# Shaping a minibinder for an Acidobacteriota HPt domain

The target is an HPt domain-containing protein from Acidobacteriota.

Target sequence: MAEQLNGTTLELEVALSRVGGDAELLKEIASLFLEEYPKVLMDLRDALTREDGRLLERTAHGLKGSVSNFGARAAVEAAFRLENMGRARQFNEVDRALNTLEHALAALRPELESL

Starting minibinder: MKKDKKKDEEGQEIIAKLFRMLIELMRTTKDPEIIEFVFIFIRQVLDDADDDDLDFIRFFYLLLYKKFKRRIKKEKKK

Computed backbone of the complex, before any changes:
């Protein structure tokens, strides 16, 4: 099933373009991302607990770049919101944005695993 | 300072080839000094590129480097 709804999950053409059409490299990158992104989520939650706006902003910015290359629009939007919240030092909605991000990444996982 | 589509595409192709070579080296060689030399080279290429569009690639570089250092720690205990 290649059909996607509103670009909320993996967009294969976008992801392949980021690696010059090299599907084997994309598979390796996706595997590493799946291994490491839970640690990134832990860093984001730690930033919330500490109310560390700079850590929240920088960590969210990096994750936004990572998921944008997979075309994962919902994850990109959630990471972008977290980035802005960190910049503004506003933590009221961070937990909700993190839950949205986790959900989007969980939806992305089986798509990346099927590469 | 001139940035155009051709320069960005050439840089992306070079970086993709370097990462493919690095991943293959991590699979096939046991010599950590060779692997670390390639990491240093890729870091210099990424630092020279001073371009926010490469944030995904820099993020991937950091993840790979962490994985490599963990592997070296395990091998040193043998």
């Amino acid at each position: 099933m290649a059909e996607q709804l509103n670009g909320t999950t993996l967009e294969l053409e976008v992801a392949l373009s980021r690696v010059g059409g090299d599907a084997e490299l994309l598979k390796e990158i996706a595997s590493l991302f799946l291994e490491e992104y839970p640690k990134v989520l832990m860093d984001l939650r730690d930033a919330l607990t500490r109310e560390d706006g700079r850590l929240l902003e920088r960590t969210a910015h990096g994750l936004k770049g990572s998921v944008s290359n997979f075309g994962a629009r919902a994850a990109v939007e959630a990471a972008f919101r977290l980035e802005n919240m960190g910049r503004a030092r506003q933590f009221n909605e961070v937990d909700r944005a993190l839950n949205t991000l986790e959900h989007a990444l969980a939806a992305l996982r089986p798509e990346l695993e099927s590469l | 300072m001139k940035k155009d589509k051709k320069k960005d595409e050439e840089g992306q192709e070079i970086i993709a080839k370097l990462f493919r070579m690095l991943i293959e080296l991590m699979r096939t060689t046991k010599d950590p000094e060779i692997i670390e030399f390639v990491f240093i080279f890729i870091r210099q290429v990424l630092d020279d590129a001073d371009d926010d569009d490469l944030d995904f690639i820099r993020f991937f570089y950091l993840l790979l480097y962490k994985k490599f250092k963990r592997r070296i720690k395990k091998e040193k205990k043998k």

All structures and binding outcomes here are computed predictions, with no experiment behind them.

## Along binder helices 1 and 3

The first candidate carries Ile23Arg, in helix 1, and is expected to be a weaker binder than the start. A branched hydrocarbon gives way to a long, positively charged side chain. Neither design can be placed reliably on the target, so contacts cannot explain the difference. The starting design remains the current lead.

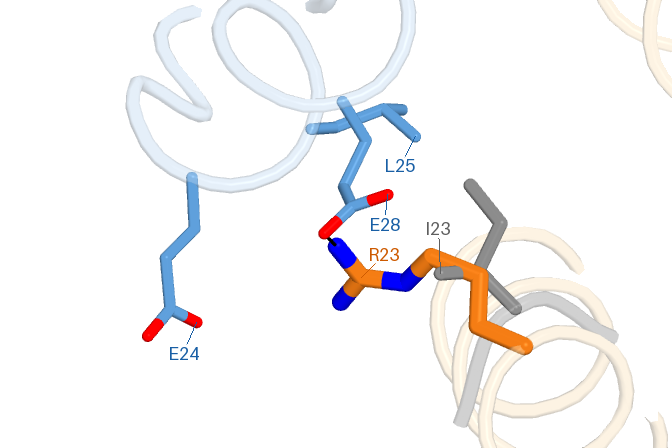
Ile23Arg near target Glu24, Leu25 and Glu28, with the old side chain in gray, the new one in orange and target residues in blue. In every panel, a dashed line is a polar contact in that particular model; only those that persist from model to model count as bonds in the text.

Lys67Ile and Arg70Asp, both in helix 3, are together predicted to weaken binding. They replace two positive side chains with a hydrophobic one and a negative one. The binding geometry is still uncertain, and neither mutation can be blamed individually. Both are dropped.

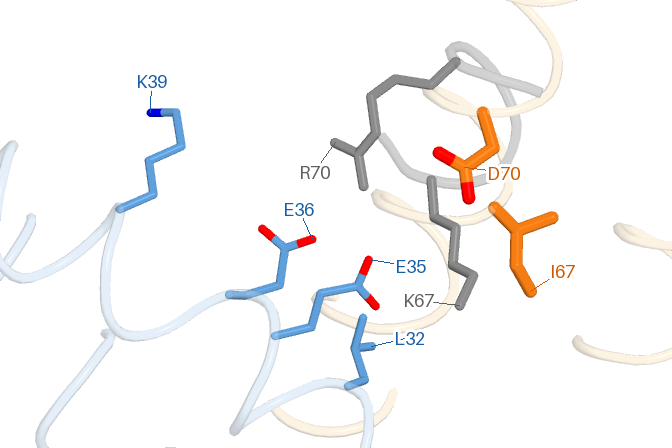
Lys67Ile and Arg70Asp with target Leu32, Glu35, Glu36 and Lys39.

With Ala16Leu and Arg20Lys in helix 1, predicted affinity increases. The binder now takes up a defined position, with its Leu16 against target Val19 and its Lys20 in a salt bridge with target Asp22. Leucine plausibly reaches a hydrophobic surface that alanine is too short to cover, although its contribution cannot be separated from the lysine's. This candidate becomes the current lead.

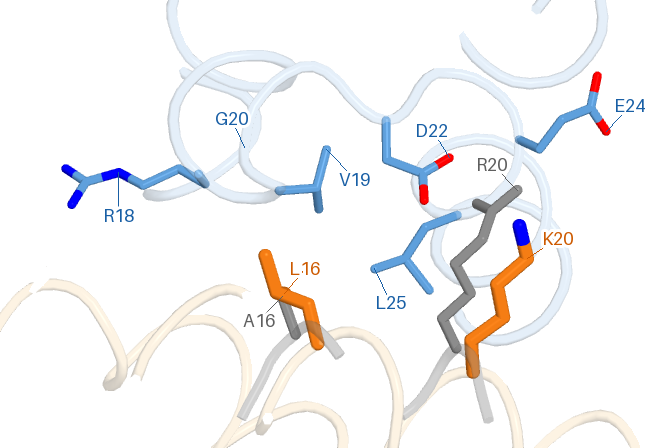
Ala16Leu and Arg20Lys beside target residues including Val19, Asp22, Glu24 and Leu25.

Gln12Tyr in helix 1 and Lys66Arg in helix 3 are expected to help as a pair. Neither original residue had a lasting contact with the target. Now binder Tyr12 hydrogen-bonds to the backbone of target Arg18, and binder Arg66 forms a salt bridge with target Asp43. Both new side chains can carry a polar group farther out, so either or both may benefit from the extra reach. The two join the current lead.

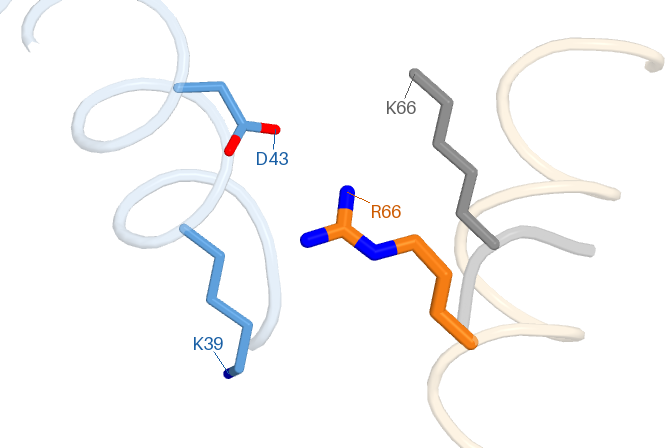
Lys66Arg with target Lys39 and Asp43.

## The aromatic side chains of helix 3

Phe60Leu is predicted to leave binding about the same. The binder's phenylalanine lies among target Ile29, Leu32, Phe33, Ser66 and Phe70, a mostly hydrophobic patch, while the smaller leucine keeps only Ile29. Binder Phe19 and Lys20 also lose their packing against target Ile29 and Asp22, respectively. Binder Leu63 picks up target Phe33, which may compensate in part, but the contacts do not fully explain the even result. The current lead keeps Phe60.

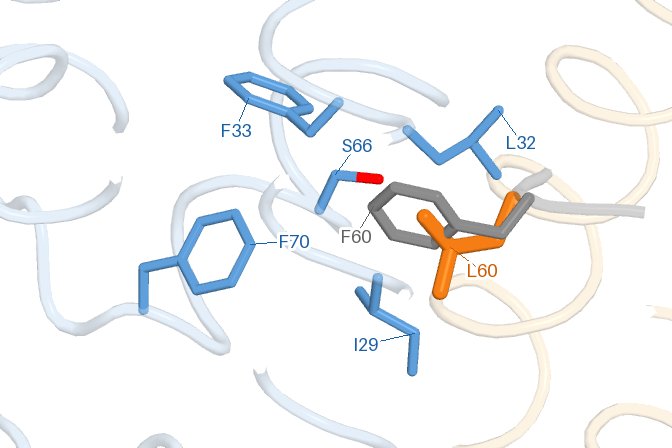
Phe60Leu among target Ile29, Leu32, Phe33, Ser66 and Phe70.

One helical turn away, Phe56Gly is predicted to strengthen binding greatly. The old ring rested against target Arg18 and Asn69, whereas glycine only grazes target Gly65, Ser66 and Asn69. Meanwhile, binder Phe60 gains contact with target Asn69 and gives up target Leu32. A reasonable inference is that the bulky ring held the helix away from this largely polar surface, and that removing it lets the neighbours settle in. Gly56 is carried forward.

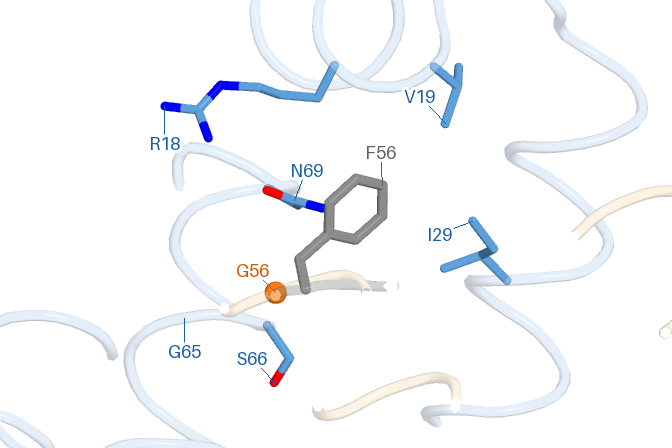
Phe56Gly facing target residues including Arg18, Gly65, Ser66 and Asn69.

## Further along the helices

Leu62Gly and Lys74Glu, both in helix 3, are expected to hurt badly. Neither position holds a consistent target contact before or after, though binder Leu16 loses touch with target Leu25. The cause may be indirect: glycine tends to destabilize helices, and losing a leucine could loosen the binder's own packing. The charge reversal may also contribute. The current lead is unchanged.

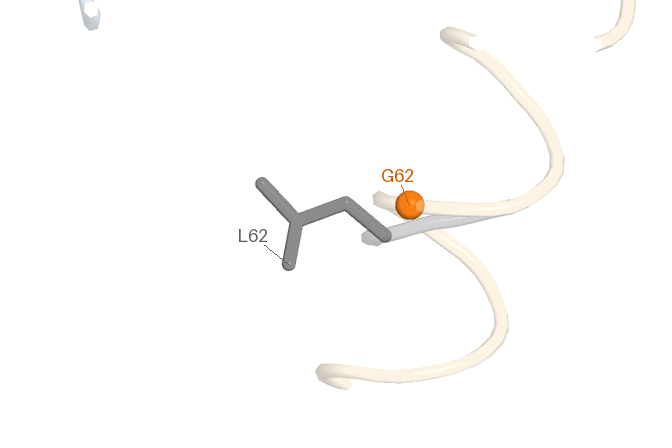
Leu62Gly, with no target residue close enough to draw.

The candidate with Arg27Lys in helix 1 and Lys67Gln in helix 3 is expected to be a stronger binder. Binder position 27 forms a salt bridge to target Glu28 with either side chain. At position 67, lysine lay against target Glu35 and paired with its charge. Glutamine instead hydrogen-bonds to target Glu35 and Glu36 while resting against Leu32 and Glu36.

A neutral amide may suit this border between acidic and hydrophobic surface, although the gain cannot be assigned to either mutation alone. Both enter the current lead.

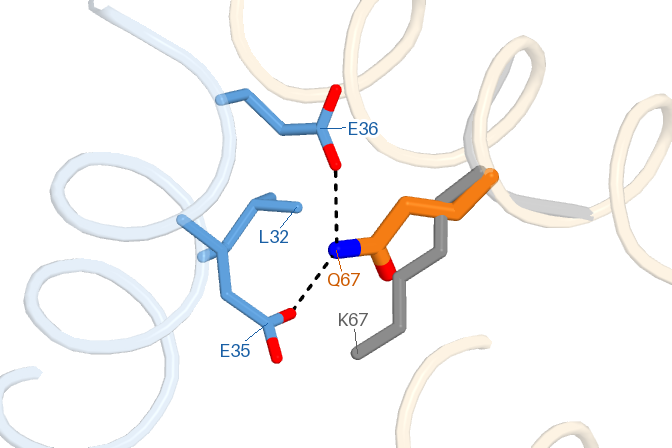
Lys67Gln beside target Leu32, Glu35 and Glu36.

## Helix 3 opposite target Leu32, Glu36 and Arg18

Leu63Val, alone in binder helix 3, makes predicted affinity decrease sharply. Leucine touches both target Leu32 and Glu36, but valine reaches only Glu36. Nearby, binder Phe59 loses the target's own Leu63, and binder Gln67 loses target Leu32, which binder Phe60 now touches. Binder Arg66 switches its salt bridge from target Asp43 to Glu36. Valine is shorter, branches next to the backbone and is less comfortable in a helix, so it may alter how this whole stretch sits. The current lead keeps leucine.

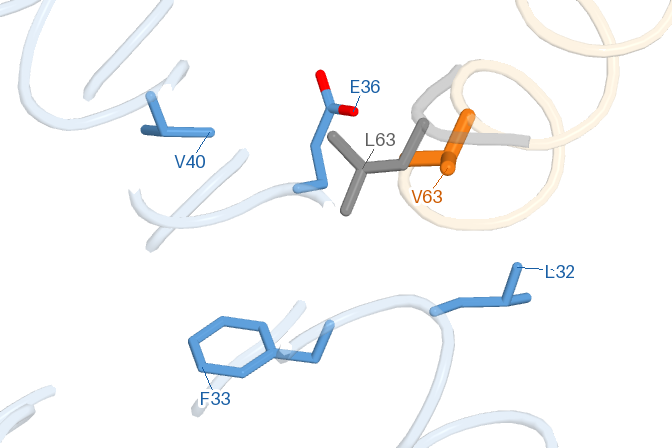
Leu63Val with target Leu32, Phe33, Glu36 and Val40.

Pairing Leu63Val with Asp8Glu in helix 1 is predicted to be very harmful. Binder position 8 has no regular target partner in either form. This time valine retains both target Leu32 and Glu36, so losing its contact with Leu32 cannot be the general explanation. Binder Phe59 again parts from target Leu63, binder Arg66 again trades target Asp43 for Glu36, and binder Phe19 loses target Ile29. The candidate is set aside.

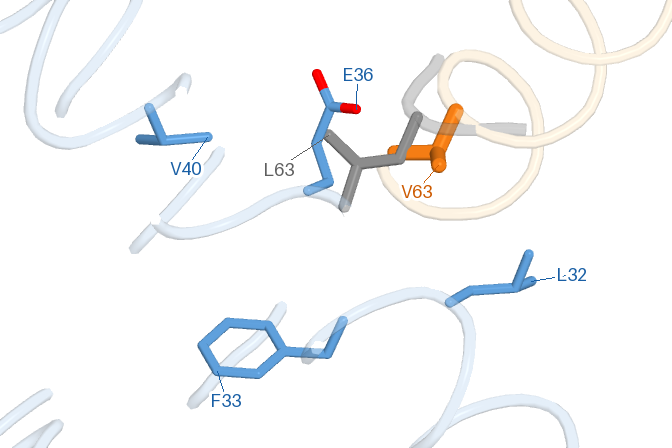
Leu63Val in the Asp8Glu candidate, near target Leu32, Phe33, Glu36 and Val40.

Phe19Leu in helix 1, combined with Leu63Val, is expected to give a far weaker binder. Where the binder's Phe19 pressed against target Ile29, leucine just brushes it. Valine keeps target Leu32 and Glu36, but its neighbours rearrange: binder Phe59 exchanges target Leu63 for Phe33, binder Phe60 exchanges target Asn69 for Leu32, and binder Asp55 gains packing against target His61. Because Leu63Val alone carries a large predicted penalty, the cost of Phe19Leu is unclear. Neither is kept.

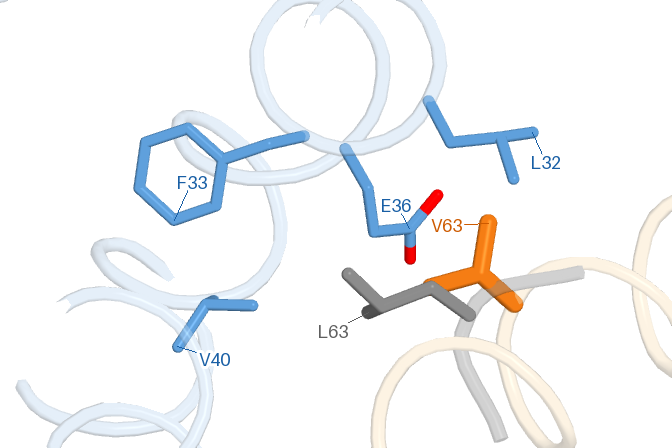
Leu63Val in the Phe19Leu candidate, with target Leu32, Phe33, Glu36 and Val40.

Lys3Pro, in the loop at the binder's N-terminus, and Asp53Lys, early in helix 3, are predicted to be harmless. Position 3 makes no sustained target contact either way. Binder Asp53 has a backbone hydrogen bond with target Arg18 that disappears with lysine, which suggests that this bond is dispensable. With no clear gain, the current lead stands.

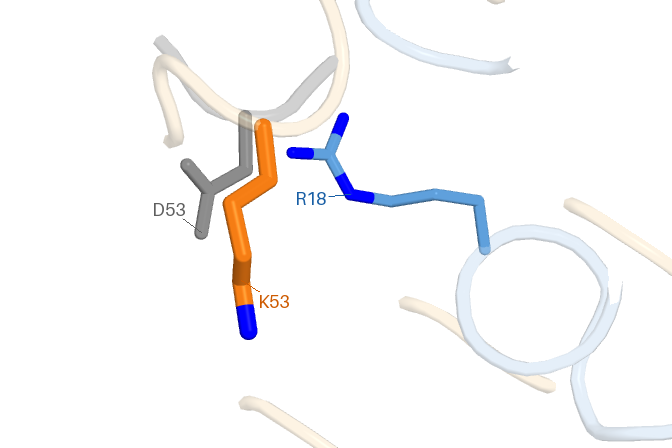
Asp53Lys next to target Arg18.

Leu64Asp, in helix 3, is predicted to weaken binding severely. The binder's leucine sits against target Leu32, and with aspartate the binder no longer has a dependable position on the target at all. Burying a carboxylate against a hydrocarbon is costly because it sheds water without gaining a polar partner. That penalty, perhaps along with disruption of the binder's fold, is a likely cause. Leu64 stays.

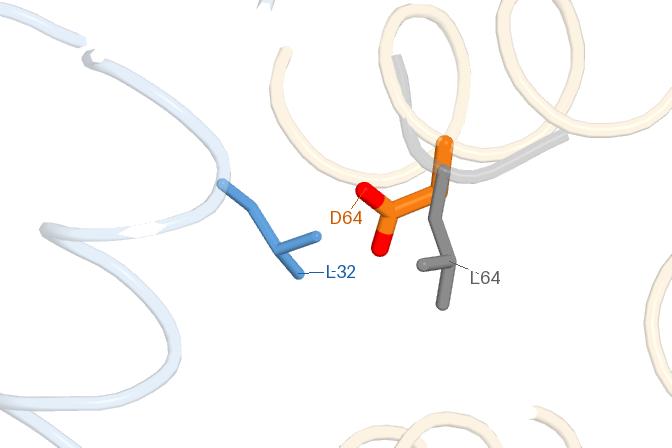
Leu64Asp opposite target Leu32.

## Helix 2 and the adjoining loop

With Ile34Ala and Gln44Glu in helix 2, predicted affinity is essentially unchanged. One mutation trims a hydrophobic side chain and the other adds a negative charge. Neither position engages the target consistently before or after, which probably explains the tolerance. The pair is not adopted.

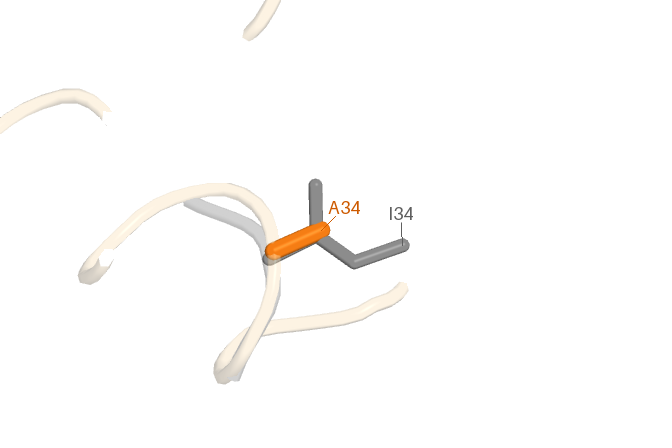
Ile34Ala, with no target residue near enough to show.

Pro32Asn in helix 2 and Asp50Lys in the following loop are expected neither to help nor to hurt. They free a constrained backbone and reverse a charge, but none of the old or new residues has a stable partner on the target. The current lead stays as it is.

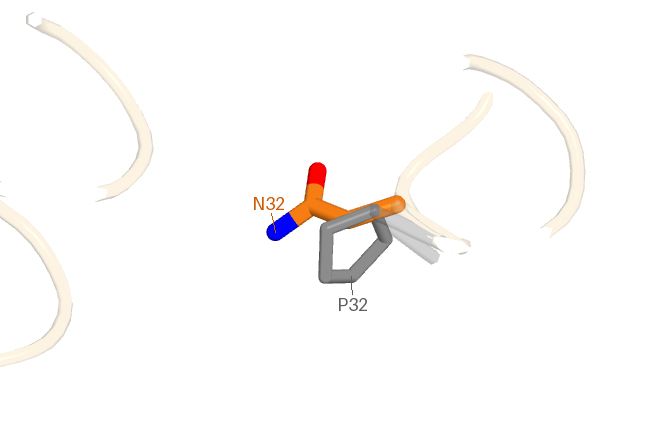
Pro32Asn, with no target residue within drawing range.

Arg43Lys and Val45Gln, both in helix 2, are predicted to be harmless. The first preserves a charge and the second adds polarity, at positions that lack persistent target contacts either way. Elsewhere, binder Leu63 gains target Phe33 and binder Leu16 loses target Leu25. That same loss accompanied Leu62Gly and Lys74Glu, so it probably does not explain their large penalty by itself. This candidate is not carried forward.

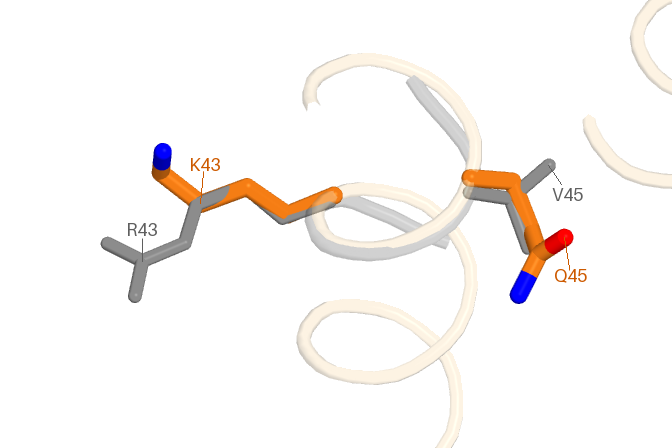
Arg43Lys and Val45Gln, with no target residue close enough to appear.

## The middle and far end of helix 3

Leu63Val together with Lys74Glu is expected to hurt substantially. Binder position 74 still has no lasting target contact, and valine still touches target Leu32 and Glu36. Binder Phe60 gains target Leu32, and binder Arg66 gains a salt bridge to target Glu36. However, binder Leu16, Phe19 and Phe59 lose target Leu25, Ile29 and Leu63, respectively.

In every Val63 candidate, binder Phe59 leaves target Leu63 and binder Phe60 picks up target Leu32. That shared pattern suggests a less favourable seating of helix 3. The current lead is retained.

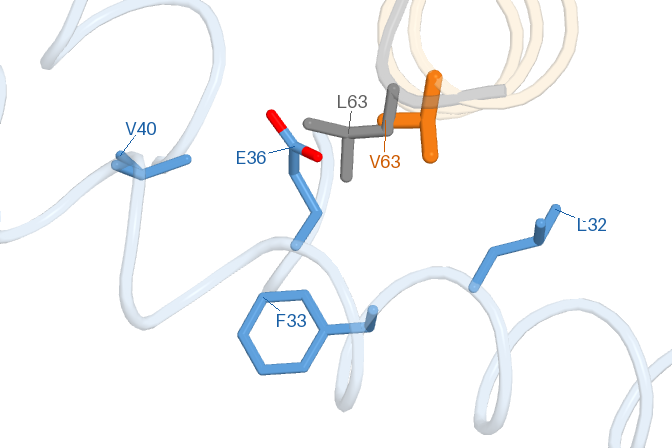
Leu63Val in the Lys74Glu candidate, beside target Leu32, Phe33, Glu36 and Val40.

## The whole interface

The best design overall is the candidate that added Arg27Lys and Lys67Gln, on top of Gln12Tyr, Ala16Leu, Arg20Lys, Phe56Gly and Lys66Arg. Its interface is modelled with confidence, and it is expected to be a far stronger binder than the start.

Final minibinder: MKKDKKKDEEGYEIILKLFKMLIELMKTTKDPEIIEFVFIFIRQVLDDADDDDLDGIRFFYLLLYRQFKRRIKKEKKK

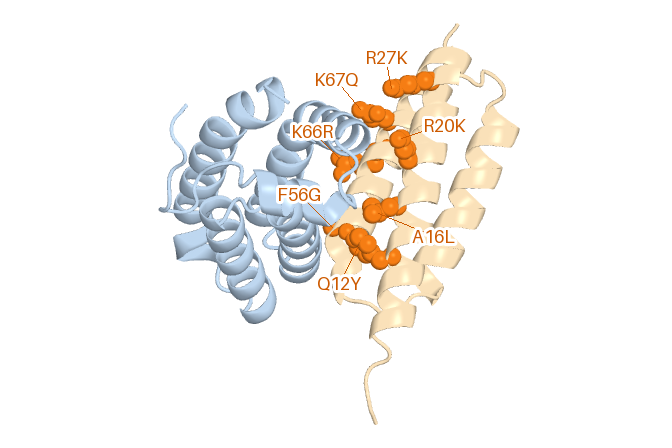
The final complex, with the target in pale blue, the binder in pale orange and side chains that differ from the start as orange spheres.

The predictions favour a hydrophobic centre built from binder helices 1 and 3. Binder Leu16 covers target Val19 and Leu25, and binder Phe19 meets target Ile29. Binder Phe59 reaches target Val40 and Leu63, while binder Phe60 lies against target Ile29, Phe33 and Phe70. Leucine is tolerated at position 60, at least while Phe56 is present. Binder positions 63 and 64 favour leucines against target Leu32, and position 56 does much better with glycine than with a bulky ring.

Around that centre, the favoured design offers positive charges and hydrogen-bonding groups to a largely acidic rim. Binder Lys20 pairs with target Asp22 and Glu24, and binder Lys27, Arg66 and Arg70 pair with target Glu28, Asp43 and Glu36, respectively. Binder Gln67 hydrogen-bonds to target Glu35 and Glu36, and binder Tyr12 to target Arg18. These positions were only changed in pairs, so their individual worth is uncertain.

The changes tried in helix 2 and the loops make little predicted difference. The ones to avoid, by these predictions, are valine at binder position 63, aspartate at 64 and the combination of Leu62Gly with Lys74Glu. On less certain structural evidence, so are arginine at 23 and the pairing of Lys67Ile with Arg70Asp.